Side-chain swaps in a nanobody against a MATH domain protein

The target, a MATH domain-containing protein from Panicoideae grasses: MSSGPAPTSLLPFGRLAPGVLSGSATRARQATGTHLHRIDGYSLVDGAVATGTAVRSSRFLVGGHQWELLYYPNGVNYLHRGFVSVDLALAGCGEPTATATASYRVTILDYAGNPVHSRIVGPRAFDRRASTWTGVEELVATEELAKTAPFLIKDDRLNVRCDVAVLVVETKTRNKWFMQLDRAINGFR

The starting nanobody: QVQLQESGGGLVQAGGSLRLSCAVSGSGFYILETGWYRQAPGKQREFVASIDDDGSTDYRDSVKGRFTISRDNAKNTVYLQMNSLKPEDTAVYYCNALVSVNGNPNLVRRYWGQGTQVTVSS

In silico complex, binder last:
């Protein structure tokens, strides 16, 4: 066996030639974000916004995706009339990524910032193209919200918080870590 | 009230073309986004195509290059041009619109049409 010439692809071993070694590392993590959505003029919205109509938030970025909240003061549909409904939706028609895996918590805050009505959703698949509902149909009864309004509403403002956790999978070249592994595997030659 | 009316469905031979229309009628609305969905018997409703108010479009991968969504703002009508039709495109096609209420872009509501049948024979 010659050790002088460069190794070739004809070697039957499971070992590559020195000097051609590559590596990568994949990391799975959650990217998190919080969005605060304030509704000024709550009493007008509560009184005038029909069942099936939502007040939407601005778009916000979490995990490389744009999101928006949809607040339904009188329910997402007729079956949920008498309840506040809330949905978290992927936004951005024409965006390259139409799907995400995420969980979220939607919370109505009092005017001091304390959580009062809260619901957790997921983890689940979000698909901007799907017609499936991803939201909370019955976050709080409108009657209950009205009864607790003196603790929640100041200056006719309702505060809604959304905490989002998005699964992010990234693959990167790991030069330093890879070189340590290379020494462990190949340093005894 | 806002109403959506689909038209243009029918029976067509494989390889043929159809143009679906979705007319949005009513008062006090502005269309933010429209789209087409389809449902074959025993299957879940699936996305086909969408167009928003700035003209950005999106398509299901299986129809890309064969179907084109377009909009006529003067008529509040959205079209789906379907070319090179295949038997697997057979479904009821539903128009969907996201609209703003009373000119308030942050007050939104989604409407669905009644559907129009598309049948592609082999």
């Amino acid at each position: 066996m010659s050790s002088g010439p460069a190794p070739t692809s004809l070697l039957p071993f499971g070992r590559l030639a020195p000097g051609v070694l590559s590596g990568s590392a994949t990391r799975a993590r959650q990217a998190t974000g919080t969005h605060l959505h304030r509704i000024d003029g709550y009493s007008l919205v509560d009184g005038a916004v029909a069942t099936g109509t939502a007040v939407r938030s601005s778009r916000f970025l979490v995990g490389g995706h744009q999101w928006e909240l949809l607040y339904y003061p009188n329910g997402v549909n007729y079956l949920h009339r008498g309840f506040v409904s809330v949905d978290l939706a992927l936004a951005g028609c024409g965006e390259p990524t139409a799907t995400a895996t995420a969980s979220y918590r939607v919370t109505i805050l009092d005017y001091a910032g304390n959580p009062v009505h809260s619901r957790i959703v997921g983890p689940r698949a979000f698909d901007r193209r799907a017609s499936t509902w991803t939201g909370v149909e019955e976050l709080v009864a409108t009657e209950e919200l009205a009864k607790t309004a003196p603790f929640l509403i100041k200056d006719d403002r309702l505060n809604v918080r959304c905490d989002v956790a998005v699964l992010v999978v990234e693959t990167k070249t790991r030069n330093k870590w890879f070189m340590q592994l290379d020494r462990a595997i190949n340093g005894f030659r | 009230q806002v109403q959506l009316q689909e038209s243009g469905g029918g029976l067509v031979q494989a390889g043929g073309s159809l143009r679906l229309s979705c007319a949005v009628s009513g008062s006090g609305f502005y269309i933010l986004e429209t789209g087409w969905y389809r449902q074959a018997p025993g299957k879940q409703r699936e996305f086909v195509a969408s167009i928003d108010d700035d003209g950005s479009t999106d398509y299901r991968d299986s129809v890309k290059g064969r179907f084109t969504i377009s909009r006529d703002n003067a008529k509040n009508t959205v079209y789906l041009q379907m070319n090179s039709l295949k038997p697997e495109d057979t479904a009821v096609y539903y128009c969907n619109a996201l609209v703003s209420v009373n000119g308030n872009p942050n007050l939104v509501r989604r409407y669905w049409g009644q559907g129009t049948q598309v049948t592609v024979s082999s």

Residues are numbered sequentially along each chain, without an antibody scheme. The site spanned a target strand at A54 to R56, the loop leading into it, and loops around C93 and R128 to S131. The binder's CDR3 paired with the strand through the backbones of N106 and V108. Its CDR2 set D52 against target C93 and D58 against target R128, while framework residues Y37, F47 and W112 covered target R129 and S131.

All structures and binding outcomes here were computed, and none was measured. Each variant was built on the best design so far, called the template, and compared with it.

Y59->P/V99->I scored level with the starting template and was not kept. Binder position 59, in CDR2, only grazed target R129 as either residue, and position 99, in CDR3, had no lasting contact. Both apparently had some latitude.

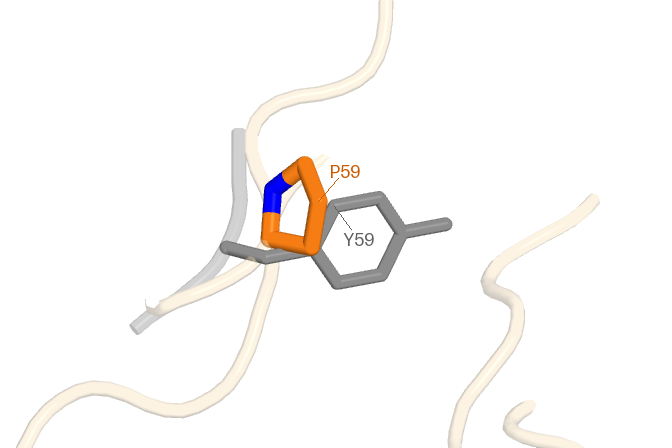
Y59->P, with no target residue near enough to draw; in the close-ups, old side chains are gray, new ones orange and target residues blue. These views use one predicted model apiece and draw its polar contacts as dashes; a bond that most other predictions lack is treated as absent in the text.

D58->E/R110->E was predicted to diminish binding. Binder D58 had formed a salt bridge with target R128, whereas R110 in CDR3 had no steady partner. The variant could not be placed reliably on the target. Glutamate keeps the charge but reaches one carbon further, so geometry may have mattered, as may the charge reversal at 110.

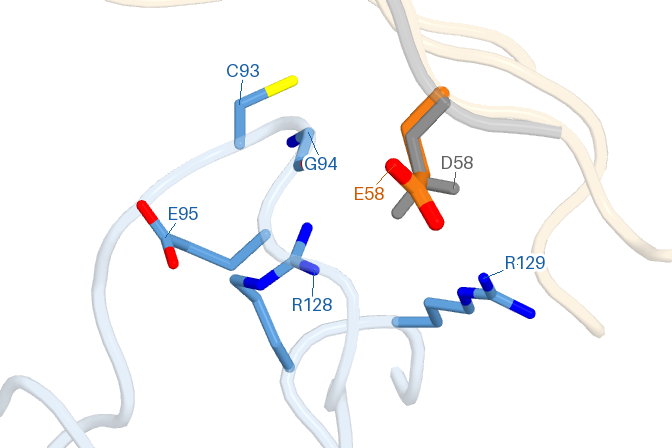
D58->E laid onto the template's pose, near target C93, E95, R128 and R129.

S56->W/D58->R scored below the template, with no dependable pose. In CDR2, a small serine that brushed target C93 became a bulky ring, and the acid facing target R128 became a base. Crowding and repulsion were both plausible causes.

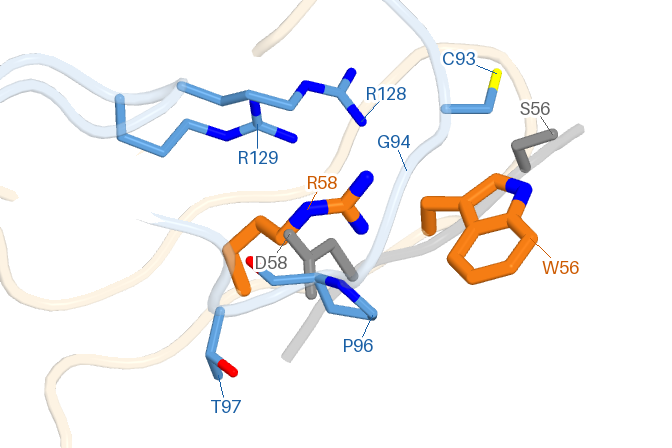
S56->W/D58->R, near target C93, G94, R128 and R129.

S56->G/D58->N was expected to reduce affinity, and its placement was also uncertain. Glycine removed the binder side chain beside target C93. Asparagine is about the size of aspartate but neutral, so it could not have preserved the salt bridge to target R128.

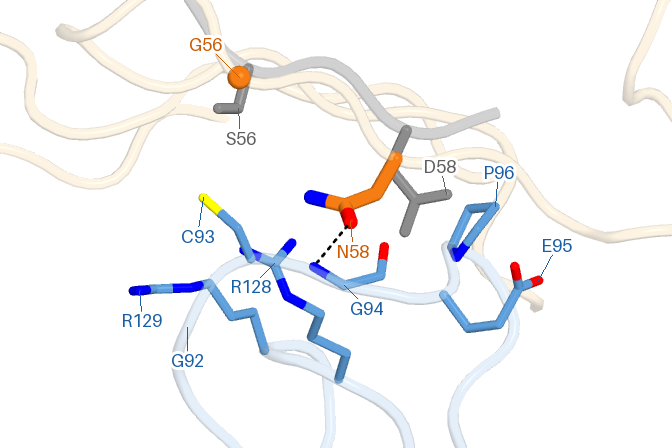
S56->G/D58->N, near target C93, G94, R128 and R129.

For E33->I/T57->N, the prediction was diminished binding. Binder E33 in CDR1 had only skimmed target C93, and T57 in CDR2 had skimmed C93 and G94. Such faint contacts did not explain why the variant lacked a convincing pose.

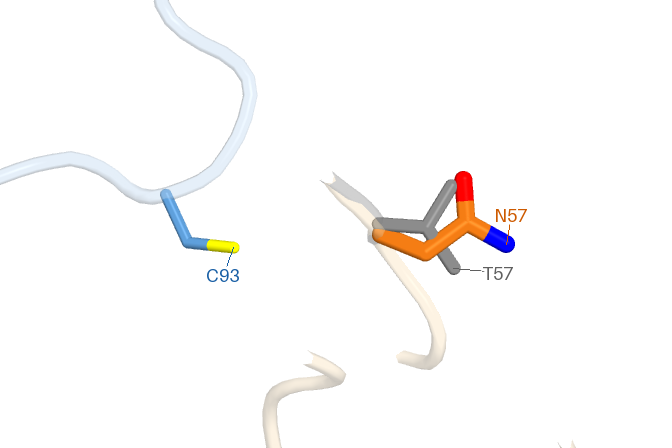
T57->N laid onto the template's pose, near target C93.

D54->G/L107->I scored far above the template and replaced it. Binder position 54, in CDR2, made no steady contact before or after. In CDR3, L107 had rested on target V55, while isoleucine only brushed V49, T53 and A54, and binder R109 gained a hydrogen bond to target T53. These shifts hardly accounted for so large a gain. Glycine may have eased the CDR2 turn, but neither swap was tested alone.

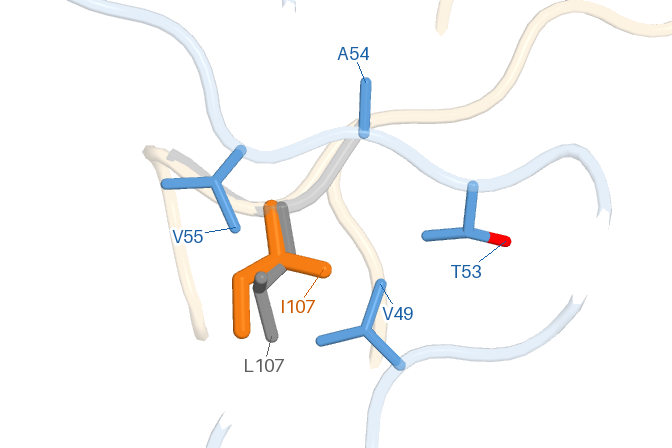
L107->I, near target V49, T53, A54 and V55.

T34->V/S56->R/Y59->P was predicted to boost binding and became the next template. Where serine had just reached target C93, binder R56 hydrogen-bonded to the backbone of C93 and G94, lay against that loop, and formed a salt bridge with E95. Binder D58 also settled against target G94. Position 34 in CDR1 stayed out of contact and position 59 still only grazed target R129, so the long, positive arginine was the likeliest contributor, though unproven.

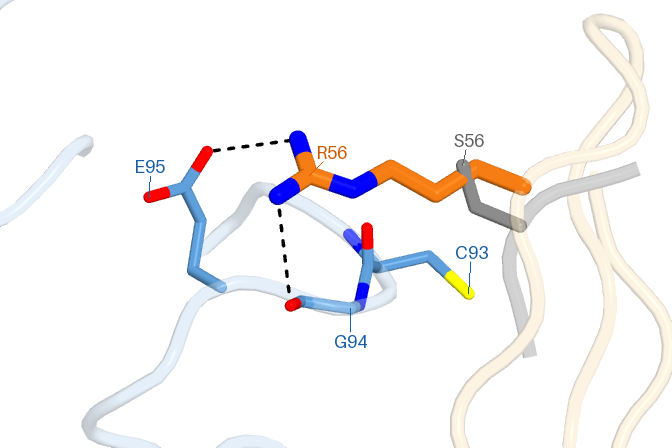
S56->R, near target C93, G94 and E95.

S50->G/D58->S/R109->L scored far below the template and gave no trustworthy pose. Binder D58 had by now bridged both target R128 and R129, and R109 had hydrogen-bonded to target T53 and the T51 backbone. Serine lacks the charge for the first job, and leucine the donors for the second. Binder S50, in CDR2, had merely brushed target C93.

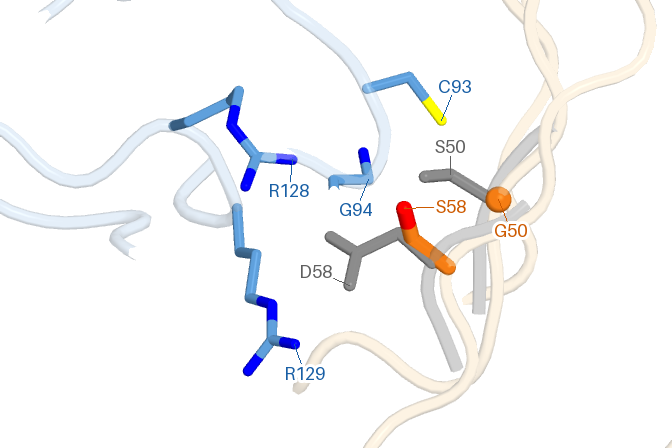
S50->G/D58->S laid onto the template's pose, near target C93, G94, R128 and R129.

L32->V/E33->F/I51->V was expected to reduce affinity. The binder's two new valines kept their predecessors' light touches on target R56 and C93, and F33 pressed more closely on C93 than glutamate had. However, binder D58 left target G94, and binder R56 came near the positive target R59. Those changes may have outweighed the added packing.

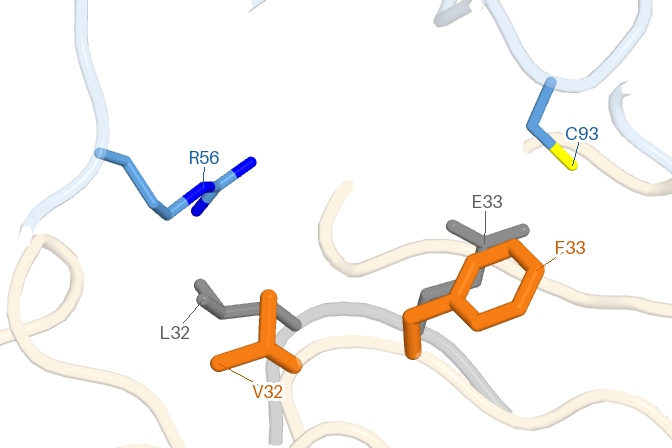
L32->V/E33->F, near target R56 and C93.

With D52->Q/R56->H/D58->M, predicted binding fell steeply and no pose was reliable. All three CDR2 residues had touched the target's C93 loop. Histidine is shorter than arginine and mostly neutral, a poor partner for target E95, and methionine offers no charge to target R128 and R129.

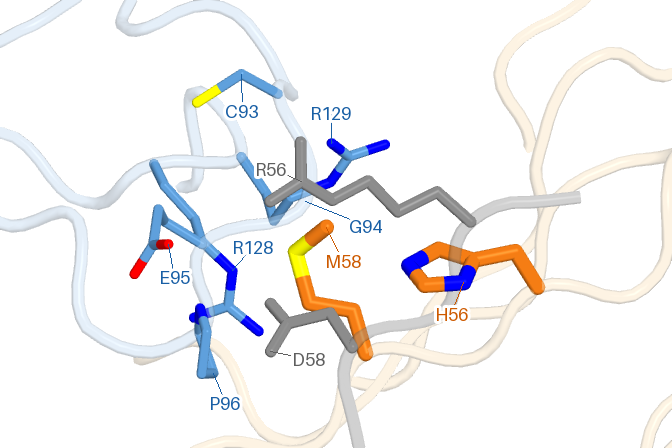
R56->H/D58->M, near target C93, G94, E95, R128 and R129.

V101->N/V108->M scored far below the template, again without a settled pose. Binder V101 had barely reached target T53, but V108 had paired its backbone with target A54 and packed against A54 and R56. Branched valine favors strand geometry, so flexible methionine may have loosened that pairing.

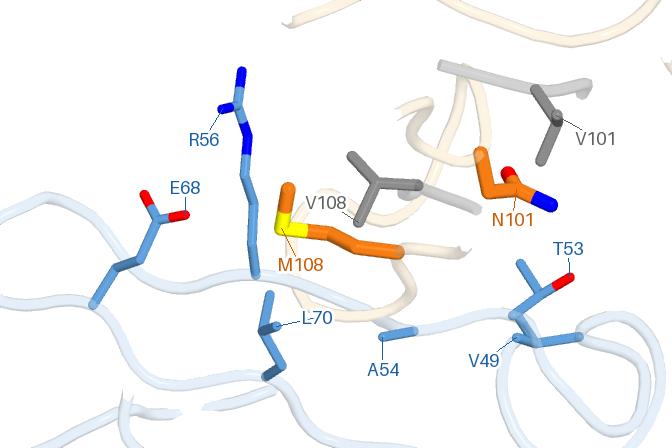
V101->N/V108->M laid onto the template's pose, near target T53, A54, R56 and L70.

D52->Y/N102->G/R109->K was predicted to diminish binding greatly, and its position on the target was unresolved. Tyrosine added bulk where binder D52 had fitted against target C93, while N102 in CDR3 had no regular contact to lose. Lysine kept the charge of binder R109 but lacked its broad guanidinium group, which may have been needed to engage target T51 through T53.

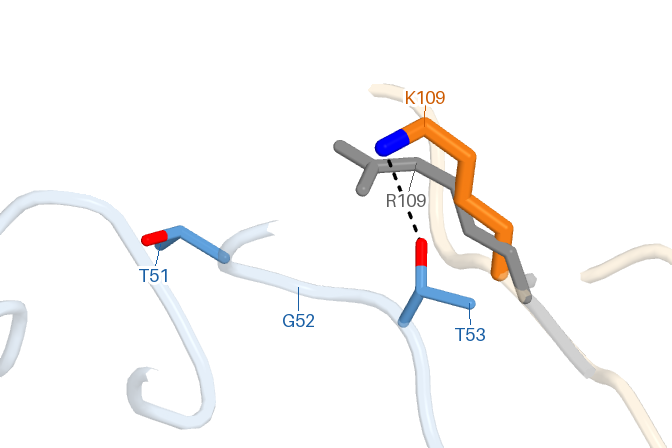
R109->K, near target T51, G52 and T53.

L98->R/I107->L was expected to enhance affinity and was adopted as the template. Binder L98, at the base of CDR3, had made no steady contact. Arginine reached target E68 to form a salt bridge, despite lying near the positive target R56 and R59. Restoring leucine at 107 also restored packing on target V55. Either could have helped, and the reversal suggested that G54 had mattered more than I107 in their shared gain.

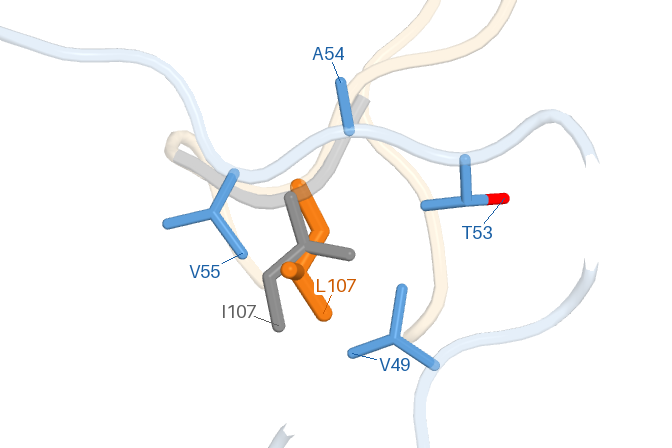
I107->L, near target V49, T53, A54 and V55.

S50->K/D58->N scored far below the template. Binder K50 packed on target C93 more firmly than serine had, but brought a positive charge close to R128. Binder N58 traded the salt bridges with target R128 and R129 for a hydrogen bond to the E95 backbone, and binder R109 gained one to the target G52 backbone. Those bonds probably could not make up for the poorer charge match.

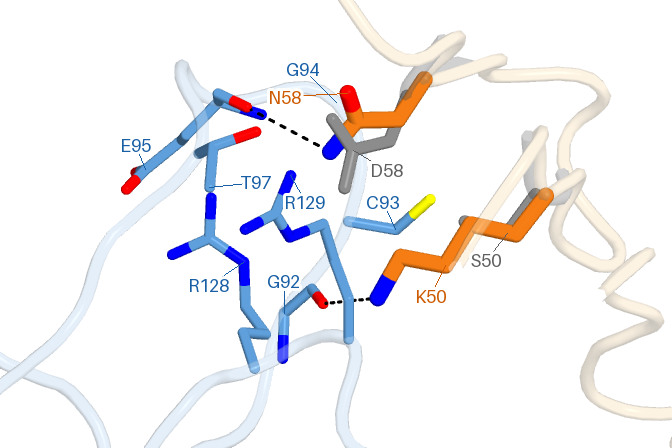
S50->K/D58->N, near target C93, E95, R128 and R129.

Predicted binding dropped with V101->R/P105->V/L107->W, all in CDR3. Tryptophan extended the packing from target V55 to V45, V49 and T53, and binder position 101 shifted its light touch from target T53 to A48. Valine at 105, however, lost the backbone hydrogen bond that proline had made to target R56. Proline may have held the loop in shape, a role that wider packing did not replace.

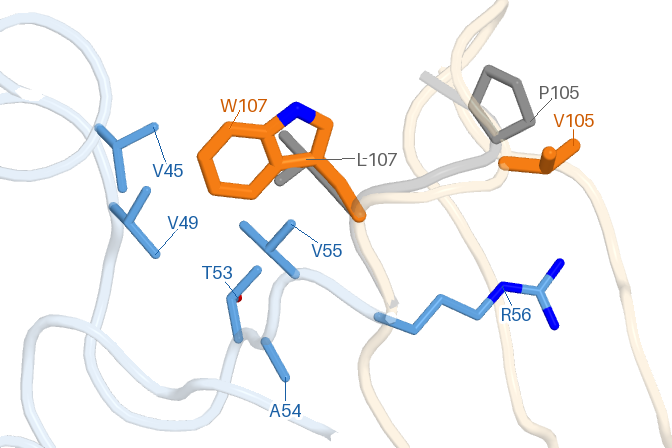
P105->V/L107->W, near target V45, V49, T53, V55 and R56.

E33->P/R98->N was expected to reduce affinity. Binder N98 lost the salt bridge to target E68, P33 brushed target R59 instead of C93, and V108 stopped packing on target A54. Binder D52, V101 and R110 gained contacts with target C93, T53 and W133, respectively, apparently too little to compensate. The result fitted a useful role for R98, though proline in CDR1 could also have been costly.

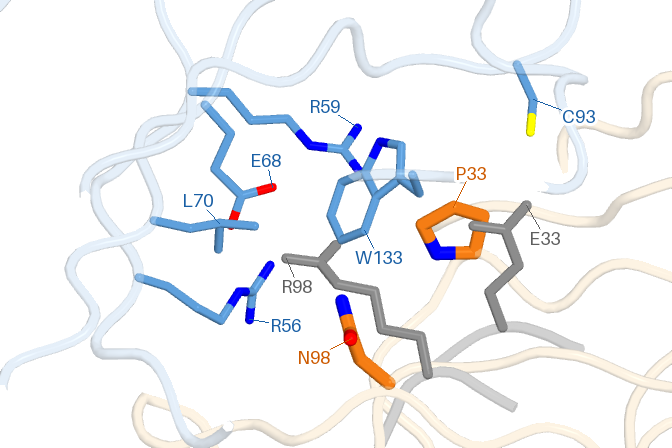
E33->P/R98->N, near target R56, R59, E68, C93 and W133.

The best design was therefore the template established by L98->R/I107->L. It differed from the start by T34->V/D54->G/S56->R/Y59->P/L98->R, scored far above it, and had a confidently modeled interface.

Its sequence: QVQLQESGGGLVQAGGSLRLSCAVSGSGFYILEVGWYRQAPGKQREFVASIDDGGRTDPRDSVKGRFTISRDNAKNTVYLQMNSLKPEDTAVYYCNARVSVNGNPNLVRRYWGQGTQVTVSS

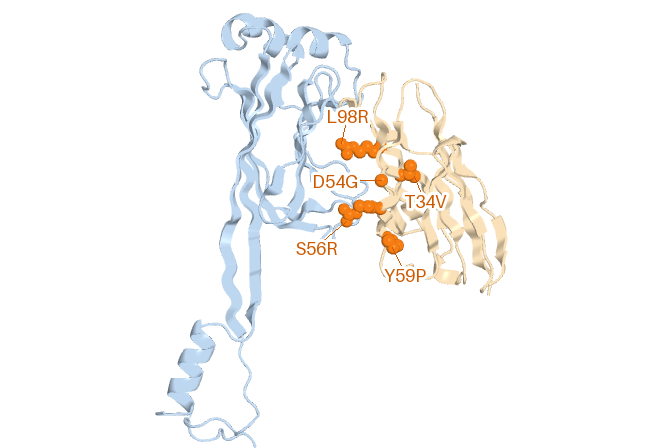
The final complex, with the target pale blue, the binder pale orange, and side chains that differ from the start as orange spheres.

Against this target, the predictions favored a CDR3 paired with the A54 to R56 strand, using binder P105, N106 and a branched V108 for backbone bonds and an aliphatic residue at 107 near target V55. They favored arginine at binder 109 for the target's T51 loop and at 98 for E68, a compact D52 against C93, and aspartate at 58 facing R128 and R129. The unchanged framework aromatics Y37, F47 and W112 completed the interface. Binder G54 and R56 each arrived with a gain, although the arginine's contacts with the target's C93 loop were not among the steady ones in the final model.

The predictions most consistently disfavored replacing binder D58, and also went against replacing E33, D52 or R109, though always alongside other swaps. They argued against extra positive charge beside target R128, and against giving up salt bridges or strand pairing in return for bulkier hydrophobic packing.